Scientist: How does a binder cover exposed hydrophobic side chains while accommodating the charges around them? That is the problem at this site on phosphopantetheine adenylyltransferase from a Candidatus Helarchaeota archaeon.

The target is: MLHVVGVAGTFGPLHIGHEVLLRKAFEVGEKVLVALTTEAMLQRKELKEKIPPYDTRKEHLERFLKAEGFEGRYEIIPLDDPYGVAITLEEQEGIVTSEDTRKGAEKINKIRKERGMKPLKIFTIKLVSARDGKPISSTRMRKSEIDSEGNLKD

The starting nanobody is: QVQLVESGGGLVQAGGSLRLSCAASGRISDFYVAGWFRQAPGKEREFVAAIFVTIGLTYYADSVKGRFTISRDNAKNTVYLQMNSLKPEDTAVYYCAATRGGGSRGRKPEDYDYWGQGTQVTVSS

Modelled complex:
Amino acid sequence: MLHVVGVAGTFGPLHIGHEVLLRKAFEVGEKVLVALTTEAMLQRKELKEKIPPYDTRKEHLERFLKAEGFEGRYEIIPLDDPYGVAITLEEQEGIVTSEDTRKGAEKINKIRKERGMKPLKIFTIKLVSARDGKPISSTRMRKSEIDSEGNLKD
Amino acid sequence: QVQLVESGGGLVQAGGSLRLSCAASGRISDFYVAGWFRQAPGKEREFVAAIFVTIGLTYYADSVKGRFTISRDNAKNTVYLQMNSLKPEDTAVYYCAATRGGGSRGRKPEDYDYWGQGTQVTVSS
Repeated sequence: MLHVVGVAGTFGPLHIGHEVLLRKAFEVGEKVLVALTTEAMLQRKELKEKIPPYDTRKEHLERFLKAEGFEGRYEIIPLDDPYGVAITLEEQEGIVTSEDTRKGAEKINKIRKERGMKPLKIFTIKLVSARDGKPISSTRMRKSEIDSEGNLKD
Repeated sequence: QVQLVESGGGLVQAGGSLRLSCAASGRISDFYVAGWFRQAPGKEREFVAAIFVTIGLTYYADSVKGRFTISRDNAKNTVYLQMNSLKPEDTAVYYCAATRGGGSRGRKPEDYDYWGQGTQVTVSS
């Protein structure tokens, strides 16, 4: 088990794929930095106007994390850029990604190497599929295609 | 309405130690990061150290790493800066700061919403 790991996302709205990602972070890390995207990061998101405000997403995330029993083991921190504290915090040892976000962690490790920092250990989970075989995503929920567990909507 | 009040500054000989305290009027657990900055005469305010309030993870400016230790006591709503092996170049006004939001790295003054009035630290040779 690593001492400090990071995980990042918009988490708006939360779905079962996010829950798998978050649980993995607490499985491999004693302490978890949960980097939550601010509006600055959302400029290119499809249906960005349907993304809940930062504070709302944080409240929903807190509710999930507390219900899982992780209170005291996490800090939710704002993420204004793709790298956040991962390129400045030497004490971070790992990062948990999905298959579609792994490239970001590889870029972080390139920057960490350039700065003489130890590389993060990258843990990658498979994307969780909805009932139609396609990945669950918050964008699909915002489009009303699926619910938070991947069930299809008419 | 949160107020931050520093104490523990003073005059000390090079090689000596000081411990700064920063008392918050509200719950310090309502912030995600608390930290210390310093400003020497004629220079810009610079980052010294910060702590993630809940998990206790710390980080430091290169110039103080290994000599300074930041800590917190959430029950007392207080953040501390233990300064060891002090040098004349550590002479500055030290400011406590905290934030509930803001920038992603917590190393810039703009990343902090709440500030104390500062306490003078003078290191004589």

Colleague: Every structure and binding outcome here is a prediction from a modeled interface, not a measurement. Numbering runs sequentially along each chain, without an antibody scheme.

Scientist: What does G101P do in the binder's CDR3 loop?

Colleague: G101 grazes target P78. The design scores far below the start, our initial reference, and has no reliable pose. Proline may restrict a backbone that needs glycine's freedom.

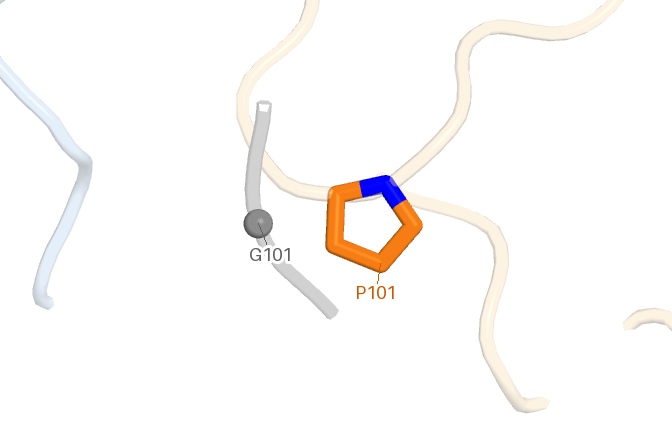
G101P, with no target residue near enough to draw; close-ups show old side chains gray, new ones orange and target residues blue. Dashes in these pictures mark polar contacts in a single prediction; only those that persist from model to model count as bonds in the text.

Scientist: And F52A/G101Q?

Colleague: F52, in CDR2, rests against target L33, E75 and I77, while G101 lies by target P78. The calculation strongly disfavors the pair and cannot place it confidently. Lost aromatic packing or the glycine replacement could be responsible.

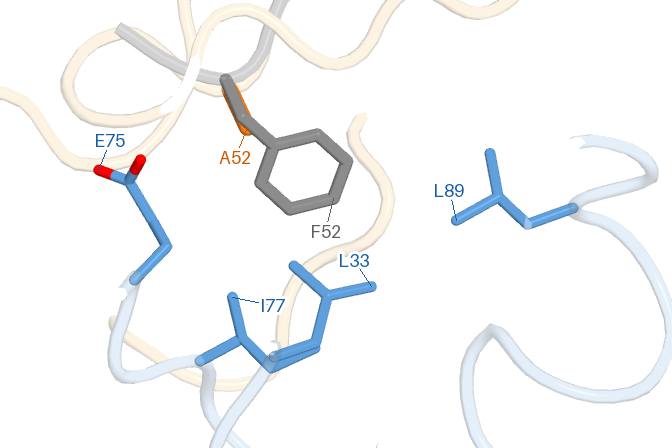
F52A overlaid on the earlier pose, with target L33, E75, I77 and L89.

Scientist: What about F52L/T54V/G101L/G103E?

Colleague: Besides those two positions, this changes T54, which touches target G72 and hydrogen-bonds to E75, and G103, which skims target P78 and D80. It scores far below the reference, with no dependable pose. Valine lacks threonine's hydroxyl and glutamate might repel D80, but the effects are inseparable.

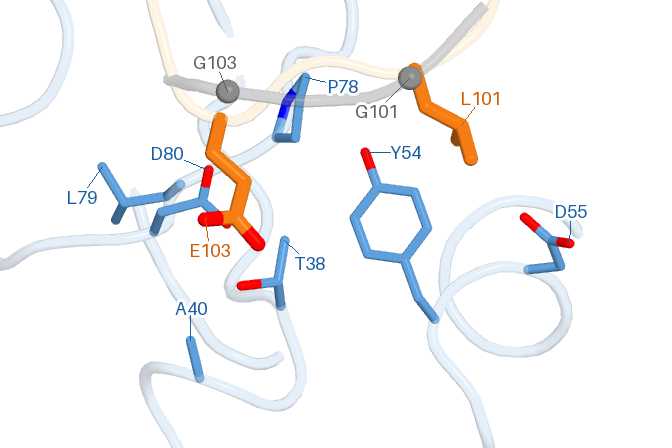
G103E and G101L overlaid on the earlier pose, near target residues including D55, P78 and D80.

Scientist: How does F52P/I55N/G103I/S104E fare?

Colleague: Beyond the F52 and G103 contacts, binder I55 meets target K31, L33, R73 and Y74, with backbone hydrogen bonds to K31 and E75. Binder S104 hydrogen-bonds to target D80 and D81. The combination is predicted to destabilize the complex greatly, leaving its geometry uncertain. Removing two large hydrophobic CDR2 side chains plausibly contributes.

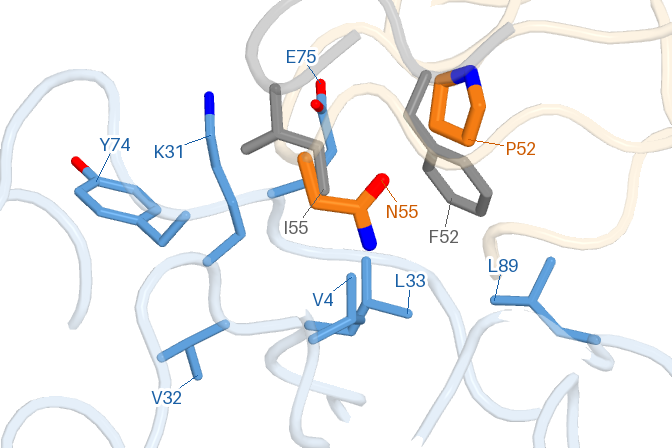
I55N and F52P overlaid on the earlier pose, near target residues including K31, L33 and E75.

Scientist: What happens with R100A?

Colleague: R100, in CDR3, brushes target K58. This design scores above the start and becomes the reference. A100 grazes target P78 and binder F52 gains target L89, although S104 loses its bond to target D80 and R105 its packing against target I87. Removing a positive charge near a lysine may help.

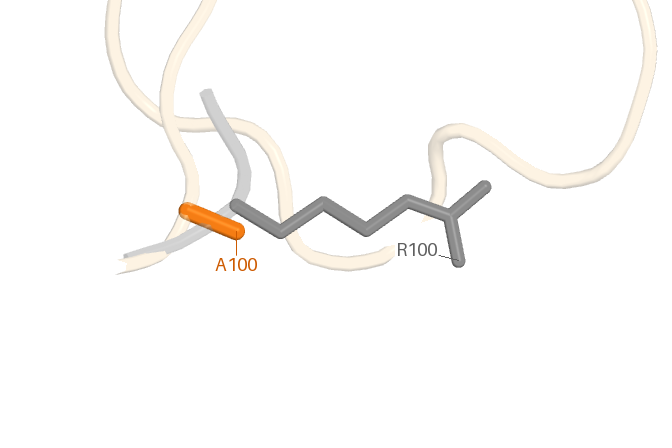
R100A, with no target residue close enough to draw.

Scientist: And G101L/R107S on that background?

Colleague: These CDR3 residues lightly touch target P78 and T88, respectively. The calculation disfavors the pair. L101 only skims target Y54, D55 and P78, and S107 has no lasting contact, so the loop may give up flexibility for little packing.

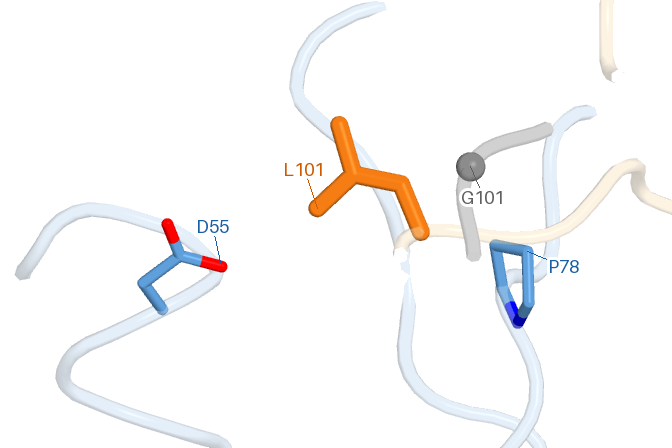
G101L beside target D55 and P78.

Scientist: What about S29D/V53L?

Colleague: S29, in CDR1, makes no persistent contact, and V53, in CDR2, grazes target E75. Together the mutations are predicted to stabilize the complex, and both carry forward. The contacts stay essentially the same and do not explain the gain.

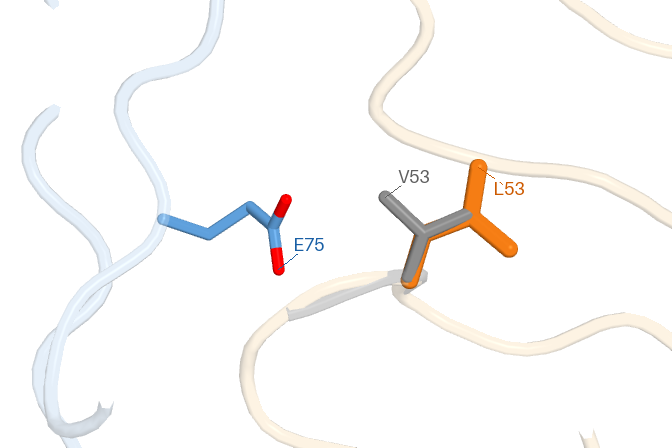
V53L beside target E75.

Scientist: How about L53I/T54F/L57V/G102K?

Colleague: Binder L53 and T54 adjoin target E75, L57 lies against target V4, L89 and E91, and G102 brushes target P78 and D80. The design scores far below the reference and lacks a trustworthy pose. Phenylalanine cannot replace threonine's side-chain hydrogen bond and valine shortens leucine's reach, though any of the mutations could contribute.

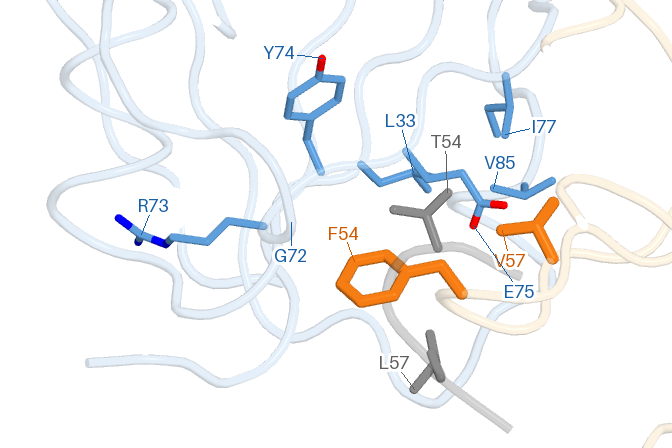
T54F and L57V, with target residues including L33, G72 and E75.

Scientist: And G102K alone?

Colleague: It replaces that same glycine near target P78 and D80, and the calculation disfavors it. Lysine still only grazes both, forming no salt bridge. The loss is milder than before, suggesting that the CDR2 mutations add their own penalty.

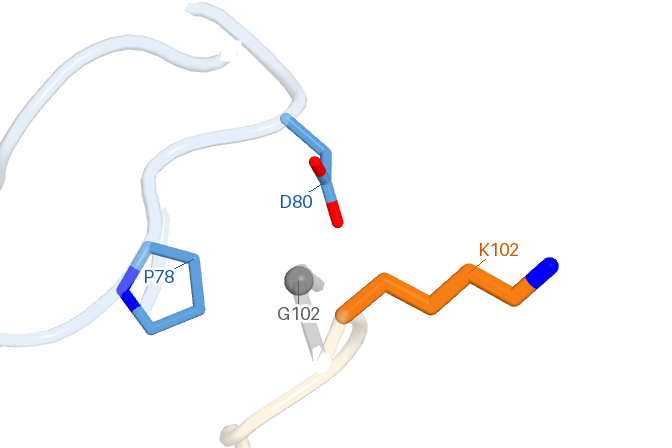
G102K beside target P78 and D80.

Scientist: What does T54R/T58A do?

Colleague: T54 contacts target G72 and bonds to E75, while binder T58 just reaches target E91. The calculation favors this pair, making it the reference. R54 lies against E75 and keeps the backbone hydrogen bond, binder L53 gains another to E75, and A58 still skims E91. Better backbone pairing may explain the gain, and threonine's hydroxyl appears dispensable.

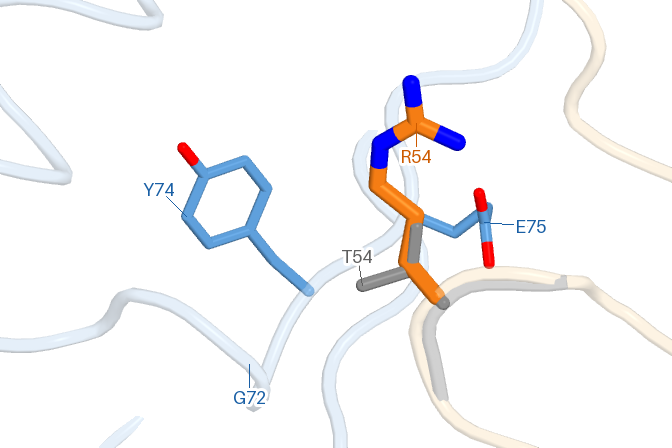
T54R with target G72, Y74 and E75.

Scientist: What about I55L/L57A/G101E/G103R?

Colleague: I55 now sits against target K31, R73 and Y74, and L57 against target V4 and E91. The glycines brush target P78 and D80. A large destabilization is predicted, with no credible pose. Reduced CDR2 packing and a more crowded CDR3 are both possible causes.

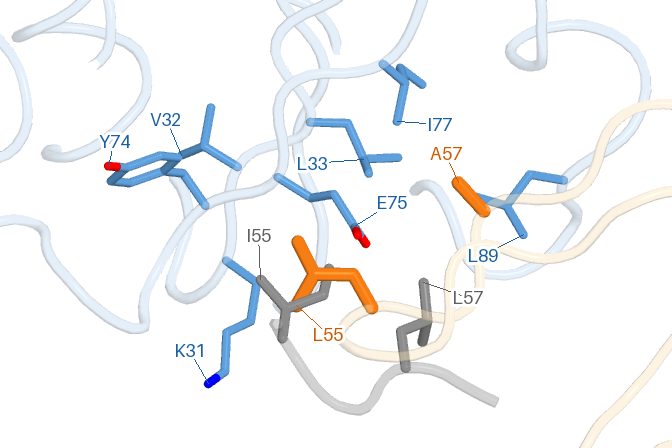
I55L and L57A, with target residues including K31, L33 and L89.

Scientist: And I55L by itself?

Colleague: Alongside that packing, I55 makes a backbone hydrogen bond to target E75. Leucine scores below the reference, though less severely than the combination. It keeps those partners, adding packing against E75 and a backbone bond to target K31, so the contacts don't explain the loss. Isoleucine's beta branching may suit the local backbone better.

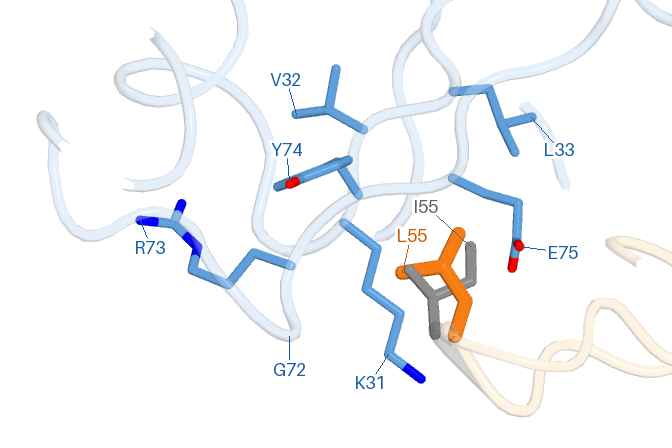
I55L among target residues including K31, R73, Y74 and E75.

Scientist: How does Y32L/F52M fare?

Colleague: Y32, in CDR1, covers target E75, I77 and P78, and F52 covers target L33, E75, I77 and L89. The pair is strongly disfavored by the calculation. L32 loses P78, M52 loses L89, and binder D30 loses a salt bridge to target K58, although R54 gains target Y74. The rings probably cover this surface better than aliphatic chains.

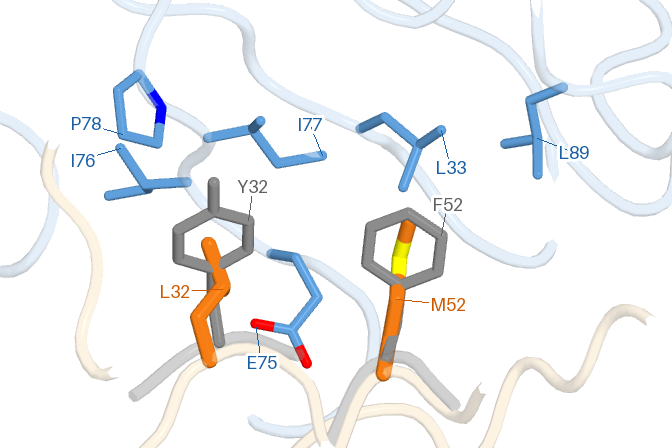
F52M and Y32L, with target residues including L33, I77, P78 and L89.

Scientist: What about S104I/G106L?

Colleague: In CDR3, S104 now lightly touches target P78, D81, G84 and V85, and G106 has no regular partner. This design scores above the reference and replaces it. I104 makes only glancing contacts, but L106 settles against target V85. Binder R105 gains a hydrogen bond to target G84's backbone, and R54 shifts its packing from target E75 to Y74, also hydrogen-bonding there. Covering hydrophobic V85 may contribute.

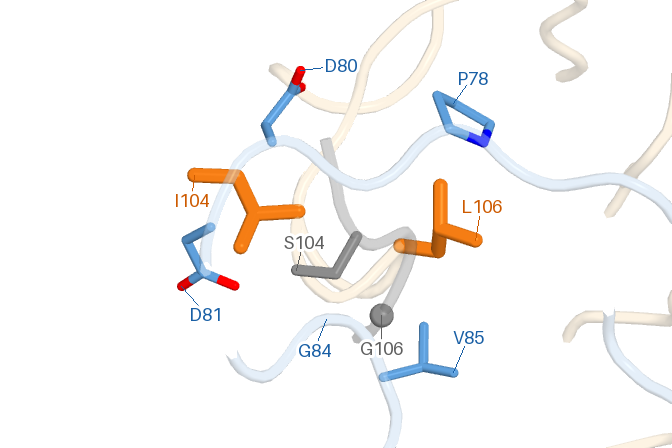
S104I and G106L, with target residues including D81, G84 and V85.

Scientist: And T99I/R105D/D111E/Y112F?

Colleague: Of these CDR3 residues, only R105 steadily engages the target, through a salt bridge to D81, the G84 bond, and packing against I87 and T88. The mutations are predicted to stabilize the complex and are kept. D105 retains only T88, and the other three still lack steady contacts. Binder R54 trades target Y74 and an E62 salt bridge for packing and a salt bridge with E75, while binder D30 approaches the like-charged target D55. These mixed changes do not clearly explain the gain.

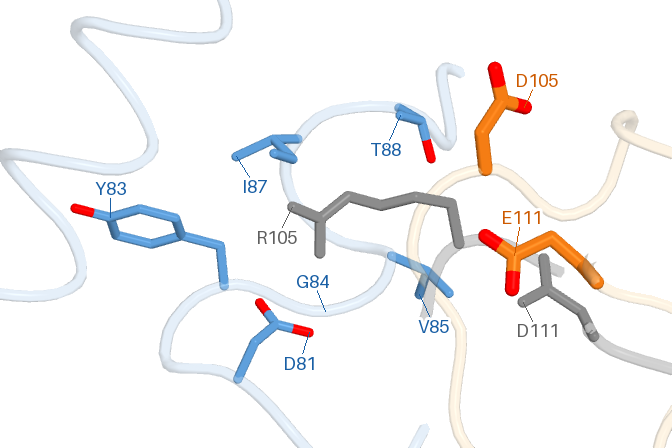
R105D and D111E, with target residues including D81, G84, I87 and T88.

Scientist: Which design is best overall?

Colleague: That one, carrying S29D/V53L/T54R/T58A/T99I/R100A/S104I/R105D/G106L/D111E/Y112F. It scores far above the start, with a confidently predicted interface.

Its sequence is: QVQLVESGGGLVQAGGSLRLSCAASGRIDDFYVAGWFRQAPGKEREFVAAIFLRIGLAYYADSVKGRFTISRDNAKNTVYLQMNSLKPEDTAVYYCAAIAGGGIDLRKPEEFDYWGQGTQVTVSS

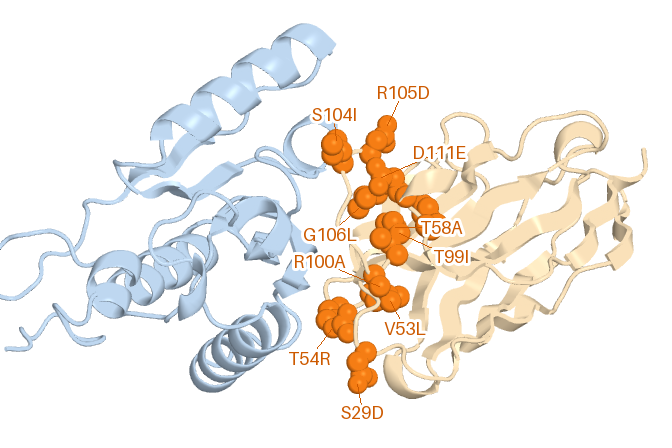
The final complex, with the target pale blue, the binder pale orange and side chains differing from the start as orange spheres.

Scientist: So what does this target want from a binder?

Colleague: The predictions favor aromatic rings at binder positions 32 and 52 over the surface around target I77, and backbone hydrogen bonds from positions 53 to 55 to target E75. Arginine at 54 can also pair with that glutamate. Isoleucine is preferred to leucine at 55, and the favored designs keep L57 against target V4 and E91.

In CDR3, they favor alanine over arginine at 100, and hydrophobic side chains at 104 and 106, introduced together, which end up against target I87 and V85. A salt bridge from 105 is not required. They argue against replacing glycines 101 and 102 or removing both aromatic rings. Every design changing G103 or shortening L57 is also disfavored, though always alongside other mutations.